The target is a putative pentapeptide repeat protein from Microcoleaceae.

Target sequence: MNKKELLRLYAAGERIFARIKINDTALSGVDLSGINLSKAHLMAFNLSDANFSNANLSGARMLGTNLSGANLSGADLTDADCERSKTDNVILVATNLTGAKGFGSGIGAFICKTIEPGGEFVEGPDWIE

Starting binder sequence: MAKTAEEVLEEALKEYAGDPEKVAFVRRLRRAIRRYSRRHSSEETKEFDAKVAEITLAVILGQ

A model of the two together, with the target as the first chain:
Amino acid sequence: MNKKELLRLYAAGERIFARIKINDTALSGVDLSGINLSKAHLMAFNLSDANFSNANLSGARMLGTNLSGANLSGADLTDADCERSKTDNVILVATNLTGAKGFGSGIGAFICKTIEPGGEFVEGPDWIE
Amino acid sequence: MAKTAEEVLEEALKEYAGDPEKVAFVRRLRRAIRRYSRRHSSEETKEFDAKVAEITLAVILGQ
């Protein structure tokens, strides 16, 4: 599926894209709130500044993905593979990172009421400096 | 015309004036944003602060 078709279906109300493969990795700044991308193939994607609020990213393959500035509030990233991902300025509000591999909050990341990869709850609000 | 983080937080304080627990959270959020803003004063930081304020209030306080 290409980026244009994905965005068209999303605008039409479709939310379920589990296990999807997308031909275009350049998704910077897109609004995909509430999308189900569970187990999706997102390796080396540019998702910077994207809105993934309330998204299901559980089990997604996100090796080398740029998440800098992304809104992950309310998102489920449980068991996602985030090895080598970029997370500067990421927004983690009520985010579930349980079991996420390699997810480290980058410089300027904001965290509030979020479960970290090891299962620890971080109350916040705090900035990672 | 985009709202500043201070404007977002002031509106929230007025909206939740009858709920002491929500007011306390808004004040904690405002304190965190003010600390960050003192250390990082740029146009990008101002936009980020406002975005963080709006998102956090919506998710945590149910707006």

All structures, and the effect of every sequence change, are inferred by computation rather than measured.

The first step is F48Y, which the model estimates boosts binding. In the binder's third helix, Phe48 rests against the target's Asn89, Ile91 and Trp127. Tyrosine keeps that packing and adds hydrogen bonds to the Gly108 backbone and to Trp127. The site seems to suit an aromatic ring with a polar tip, and this variant becomes the incumbent.

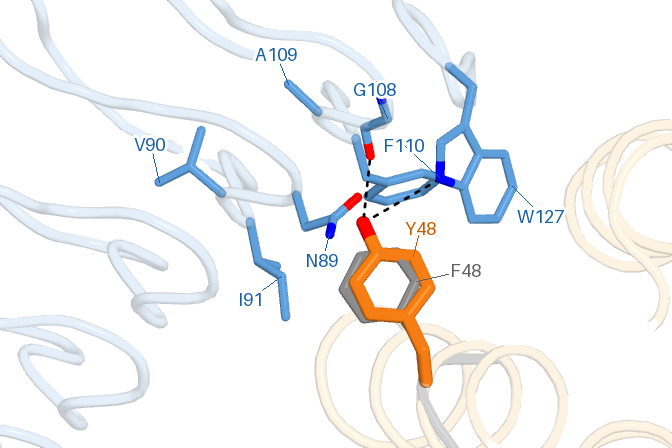
F48Y near the target's Asn89, Ile91, Gly108 and Trp127, with the old side chain gray, the new one orange and target residues blue. Dashes in these pictures mark polar contacts in a single prediction; the text follows the consensus of the predictions, so the two can differ.

R28W/Y36L is evaluated next, and the predicted effect on binding is strongly unfavorable. In the incumbent's second helix, Arg28 grazes the target's Glu123, Gly124 and Pro125, while Tyr36 lies against its Trp127. The variant cannot be placed reliably on the target. Extra bulk at 28 or the loss of a ring at 36 could be responsible, and this step cannot separate them.

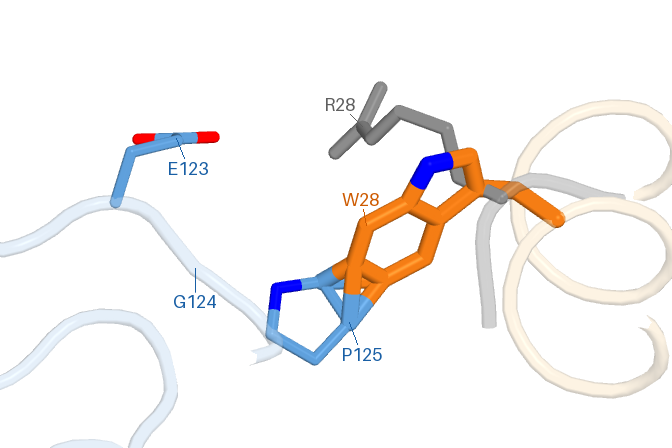
R28W beside the target's Glu123, Gly124 and Pro125.

If the binder takes on L29F/A32R, its engagement with the target is expected to be severely impaired. On helix 2, Leu29 contacts the target's Phe110 and Pro125, and Ala32 also meets Pro125. Both replacements are larger, and one brings a charge to a mostly nonpolar patch. Crowding is plausible, but no dependable complex emerges and neither change can be singled out.

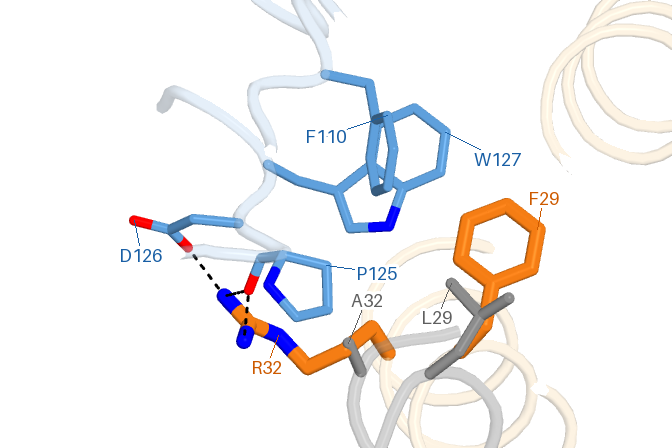
L29F/A32R with the target's Phe110, Pro125, Asp126 and Trp127.

With L29I, the binder is predicted to hold the target less tightly. Isoleucine loses leucine's contact with the target's Phe110 and only brushes Pro125. Elsewhere, the binder's Arg28 gains a hydrogen bond to the target's Gly124 backbone and its Tyr36 reaches Gly108, without making up the loss. The two side chains are isomers, so shape probably matters here: leucine branches farther from the backbone and seems to fit better.

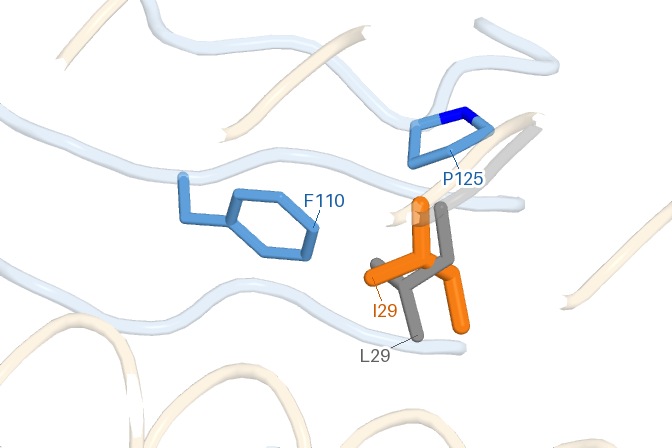
L29I beside the target's Phe110 and Pro125.

The I33M/K51L variant is a drop, modelled to bind far worse. On helix 2, Met33 still meets the target's Trp127, as Ile33 does. On helix 3, Lys51 lies against the target's Ile91, whereas Leu51 makes no lasting contact. The lost contact and charge cast suspicion on position 51, though the more flexible methionine may also contribute.

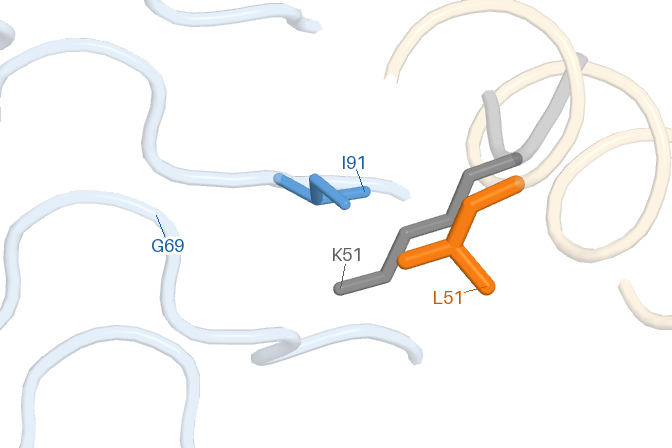
K51L near the target's Gly69 and Ile91.

The model estimates that K51E sharply diminishes binding. Glutamate shortens the side chain that lies on the target's Ile91 and reverses its charge, and the binder no longer settles into a credible position. The target's Asp49 is in the vicinity, so repulsion is possible, although the incumbent shows no salt bridge there.

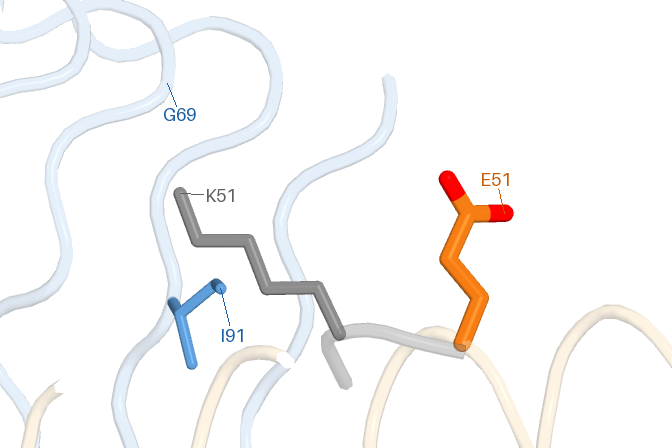
K51E near the target's Gly69 and Ile91.

For I60R, the computed call on binding is strongly unfavorable. Near the end of the binder's third helix, Ile60 sits against the target's Val93 and Lys113. Arginine would put a positive charge beside that lysine and remove a compact hydrophobic partner for the valine. Either could explain the result, but the variant's placement is too uncertain to tell.

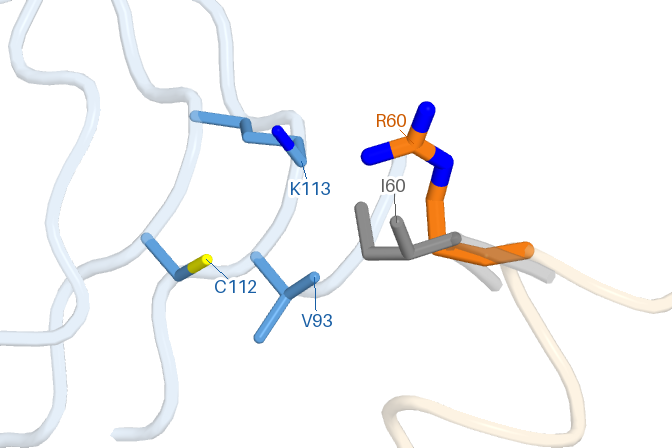
I60R with the target's Val93, Cys112 and Lys113.

If the binder takes on R28A/R39K, its engagement is predicted to be enhanced. Both positions lie on helix 2. Arg28 forms a salt bridge with the target's Glu123 in the starting design but only skims that loop in the incumbent, whereas Ala28 packs against Pro125. Lys39 makes no stable contact, giving up the salt bridge between Arg39 and the target's Glu129. A snug methyl group on the proline may outweigh that loss, but neither change is tested alone. Both carry forward into the new incumbent.

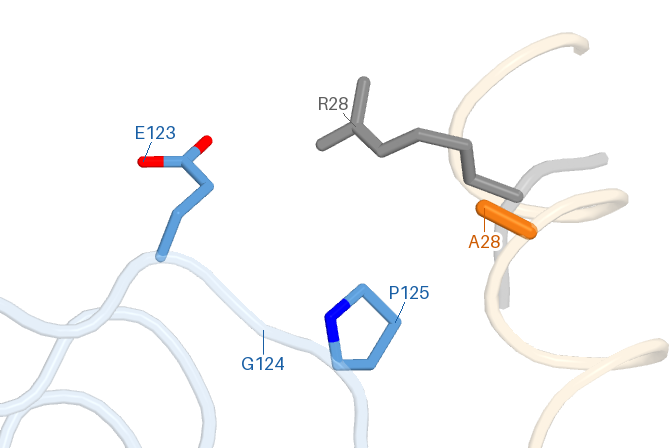
R28A beside the target's Glu123, Gly124 and Pro125.

With H40Y, the binder appears in the model to bind much less tightly. His40, in the loop after helix 2, has no consistent target contact, and tyrosine just reaches the target's Glu129. The binder's Ala32 and Lys39 gain packing on Pro125 and Glu129 respectively, but its Tyr48 loses the hydrogen bond to Trp127. That loss may matter, though the contacts do not readily explain so large a decline.

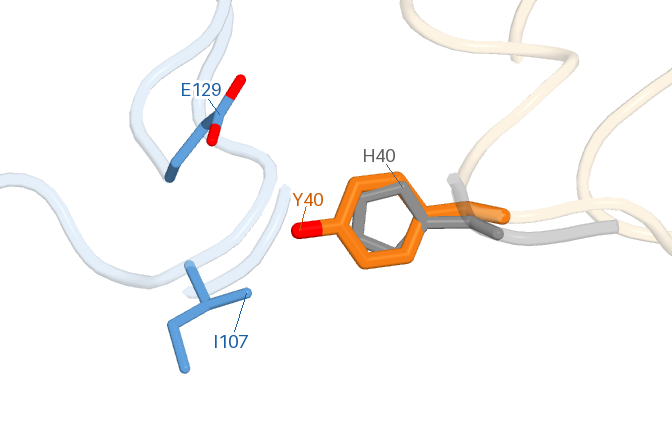
H40Y near the target's Ile107 and Glu129.

The A32V variant is a drop, with far weaker predicted binding. The incumbent's Ala32 lightly touches the target's Pro125, Asp126 and Trp127. Valine presses against all three, but the binder's Ala28 comes off Pro125. The larger side chain may prop helix 2 away from the target, and valine is also a poorer helix former. More contact at one position need not improve the whole interface.

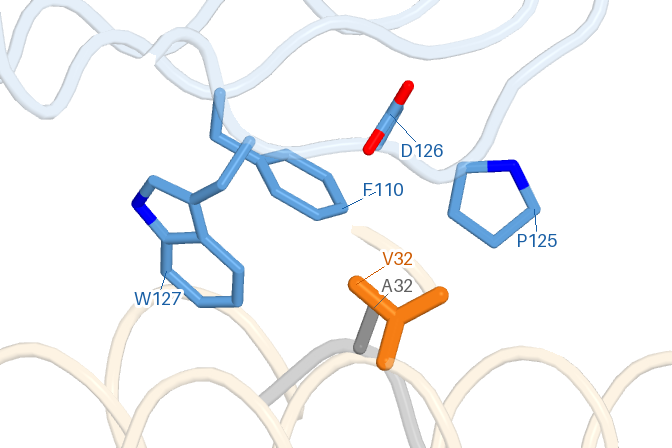
A32V with the target's Pro125, Asp126 and Trp127.

The model estimates that R35K diminishes binding. Arg35, on helix 2, forms a salt bridge with the target's Asp126. Lysine loses it and makes only a glancing contact with Glu129, while the binder's Ala32 settles onto Pro125. Since the charge is unchanged, arginine's reach and its broad, hydrogen-bonding guanidinium group probably make the difference.

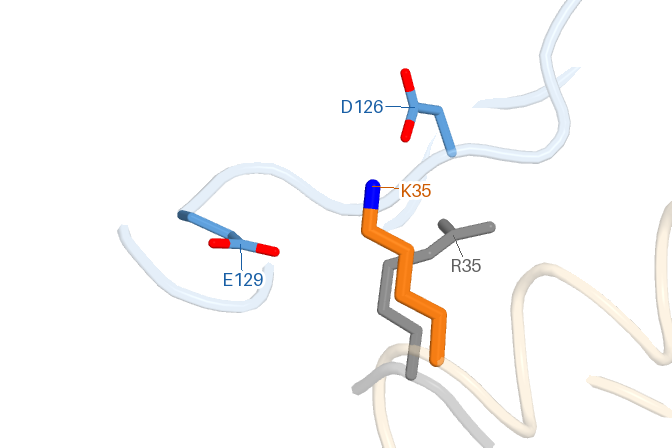
R35K near the target's Asp126 and Glu129.

For K51R, the computed call on binding is neutral. Arginine gives up lysine's packing on the target's Ile91 and only brushes Asn71, so the Ile91 contact looks dispensable. Set beside the glutamate and leucine variants, this suggests that a long, positively charged side chain is what counts. The incumbent keeps Lys51.

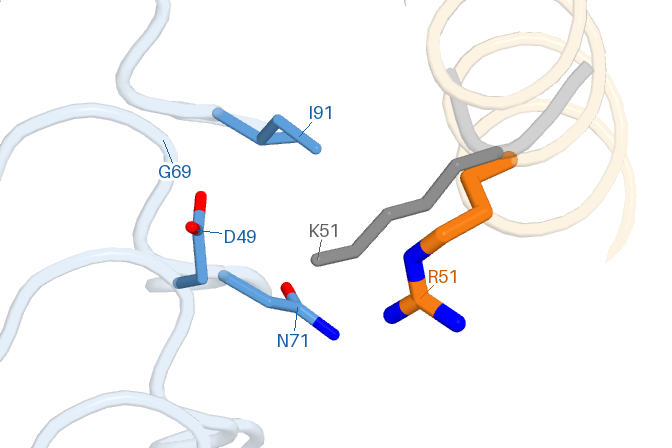
K51R with the target's Asp49, Gly69, Asn71 and Ile91.

If the binder takes on I55T, its engagement is expected to be badly impaired. Ile55, midway along helix 3, covers the target's Asn71 and Ile91. Threonine keeps the branched shape but is smaller and polar, and no convincing bound arrangement is found. The likely cost is lost hydrophobic cover over Ile91.

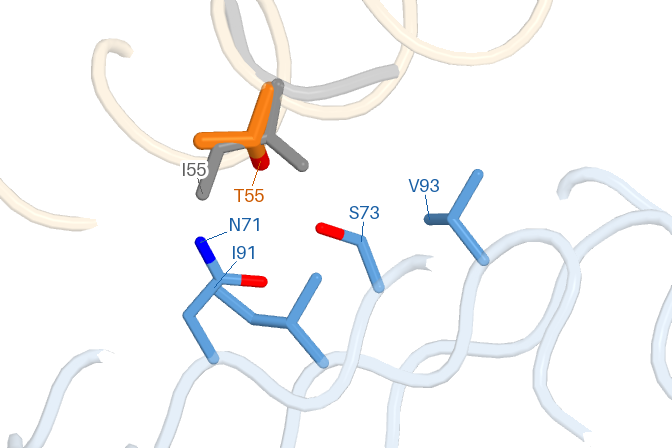
I55T, laid onto the earlier design's pose, near the target's Asn71, Ile91 and Val93.

With V52P, the binder is modelled to hold the target far less tightly. Val52 sits at the center of the interface, touching the target's Ile91, Phe110 and Trp127. Proline cannot donate a backbone hydrogen bond and probably distorts helix 3, in keeping with the absence of a trustworthy complex. This may say more about the helix than about which side chains fit.

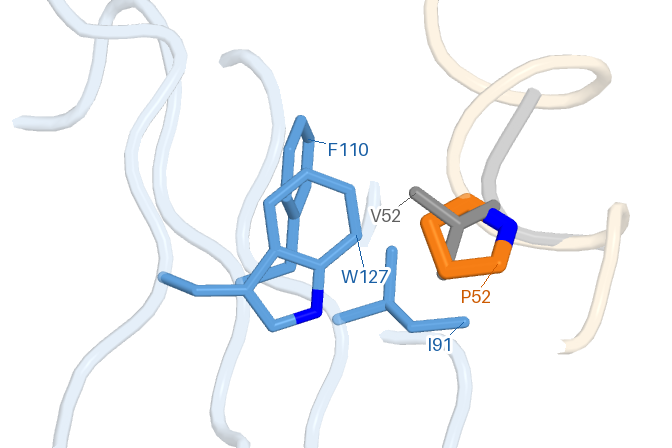
V52P among the target's Ile91, Phe110 and Trp127.

The Y48N variant is a drop, predicted to bind worse. In this incumbent, Tyr48 packs against the target's Asn89, Ile91 and Trp127, and hydrogen bonds to Trp127 and the Asn89 backbone. Asparagine keeps none of these contacts. The binder's Ile55 also leaves Asn71, while its Phe25 and Ala32 pick up Lys113 and Pro125. A polar group seems of little use here without the ring that fills the site and carries it to its partners.

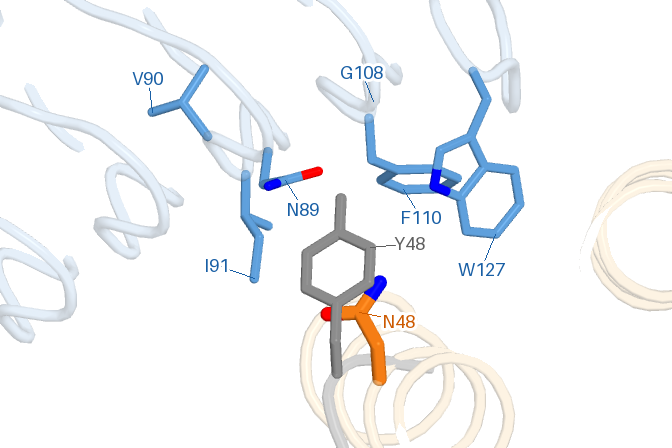
Y48N with the target's Asn89, Ile91, Gly108 and Trp127.

The model estimates that Y48D/K51Y greatly diminishes binding. Like asparagine, Asp48 makes no sustained contact with the target. Tyr51 retains packing on the target's Ile91 but lacks the positive charge. The binder also loses the Arg35 salt bridge to Asp126 and the Ile55 contact with Asn71, while its Ala32 gains Pro125. The result fits the preferences inferred at both positions, though it cannot apportion the damage.

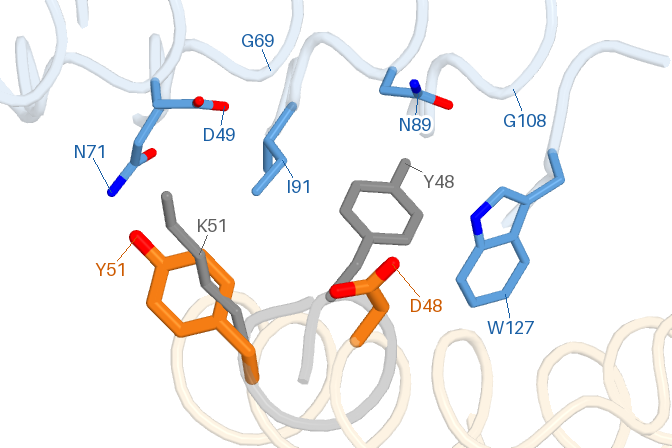
Y48D/K51Y with the target's Asn71, Asn89, Ile91 and Trp127.

For D49L, the computed call on binding is favorable. The binder's Asp49, on helix 3, has no persistent contact with the target, whereas leucine packs against the target's Trp127. Replacing a carboxylate with a hydrophobic side chain probably helps enclose the indole ring, and leucine suits a helix better too. This variant becomes the incumbent.

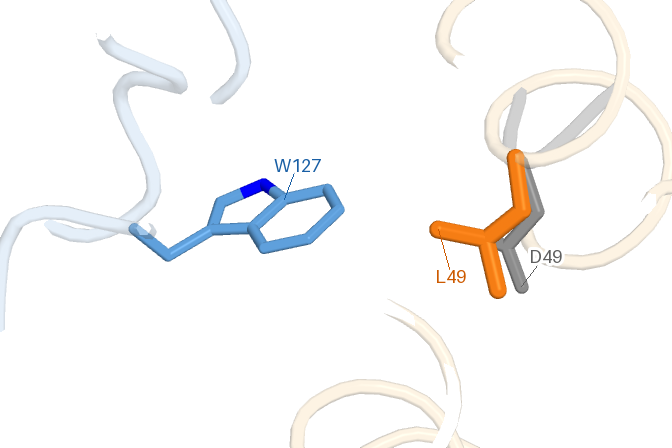
D49L beside the target's Trp127.

The best design overall carries R28A/R39K/F48Y/D49L. It is predicted to bind far better than the starting design, and its interface is modelled with confidence.

Final binder sequence: MAKTAEEVLEEALKEYAGDPEKVAFVRALRRAIRRYSRKHSSEETKEYLAKVAEITLAVILGQ

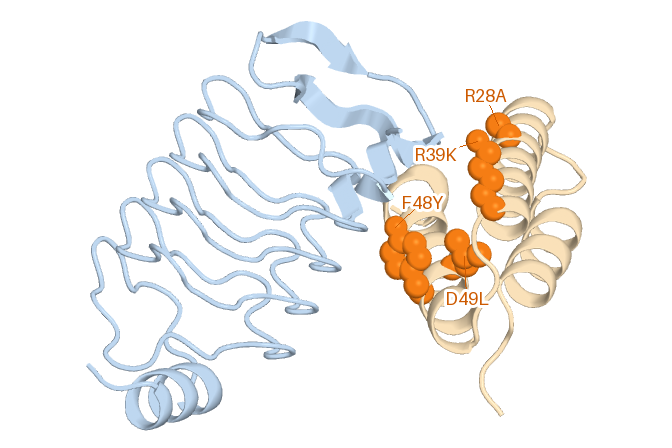
The whole final complex, with the target pale blue, the binder pale orange and side chains that differ from the start as orange spheres.

The predictions favor a binder that covers the target's hydrophobic strand residues Ile91, Val93, Phe110 and Trp127, together with Pro125 in the adjoining loop. Trp127 is the hub, surrounded by the binder's Ala32, Ile33, Tyr36, Tyr48, Leu49 and Val52. The clearest gains come from tyrosine at 48, which combines ring packing with hydrogen bonds, and leucine at 49. Binder positions 29, 55 and 60 appear to want well-fitted aliphatic side chains: leucine, isoleucine and isoleucine respectively. The binder's Phe25, Thr56 and Val59 extend the surface over Cys112, Phe110 and Val93, but remain untested.

Where helix 2 passes the target's Pro125, the predictions favor alanine at 32 and, on weaker evidence, at 28. At the rim they favor arginine at 35 for the target's Asp126, and lysine or arginine at 51. The binder's Lys39 does form a salt bridge with Glu129 in the final complex, though its own contribution is unresolved.

They argue against extra bulk at binder position 32, tyrosine at 40, short polar residues at 48 or 55, a negative charge at 51, arginine at 60 and proline within helix 3. Even conservative swaps such as L29I and R35K are predicted to weaken binding, so shape and reach matter here alongside chemical class.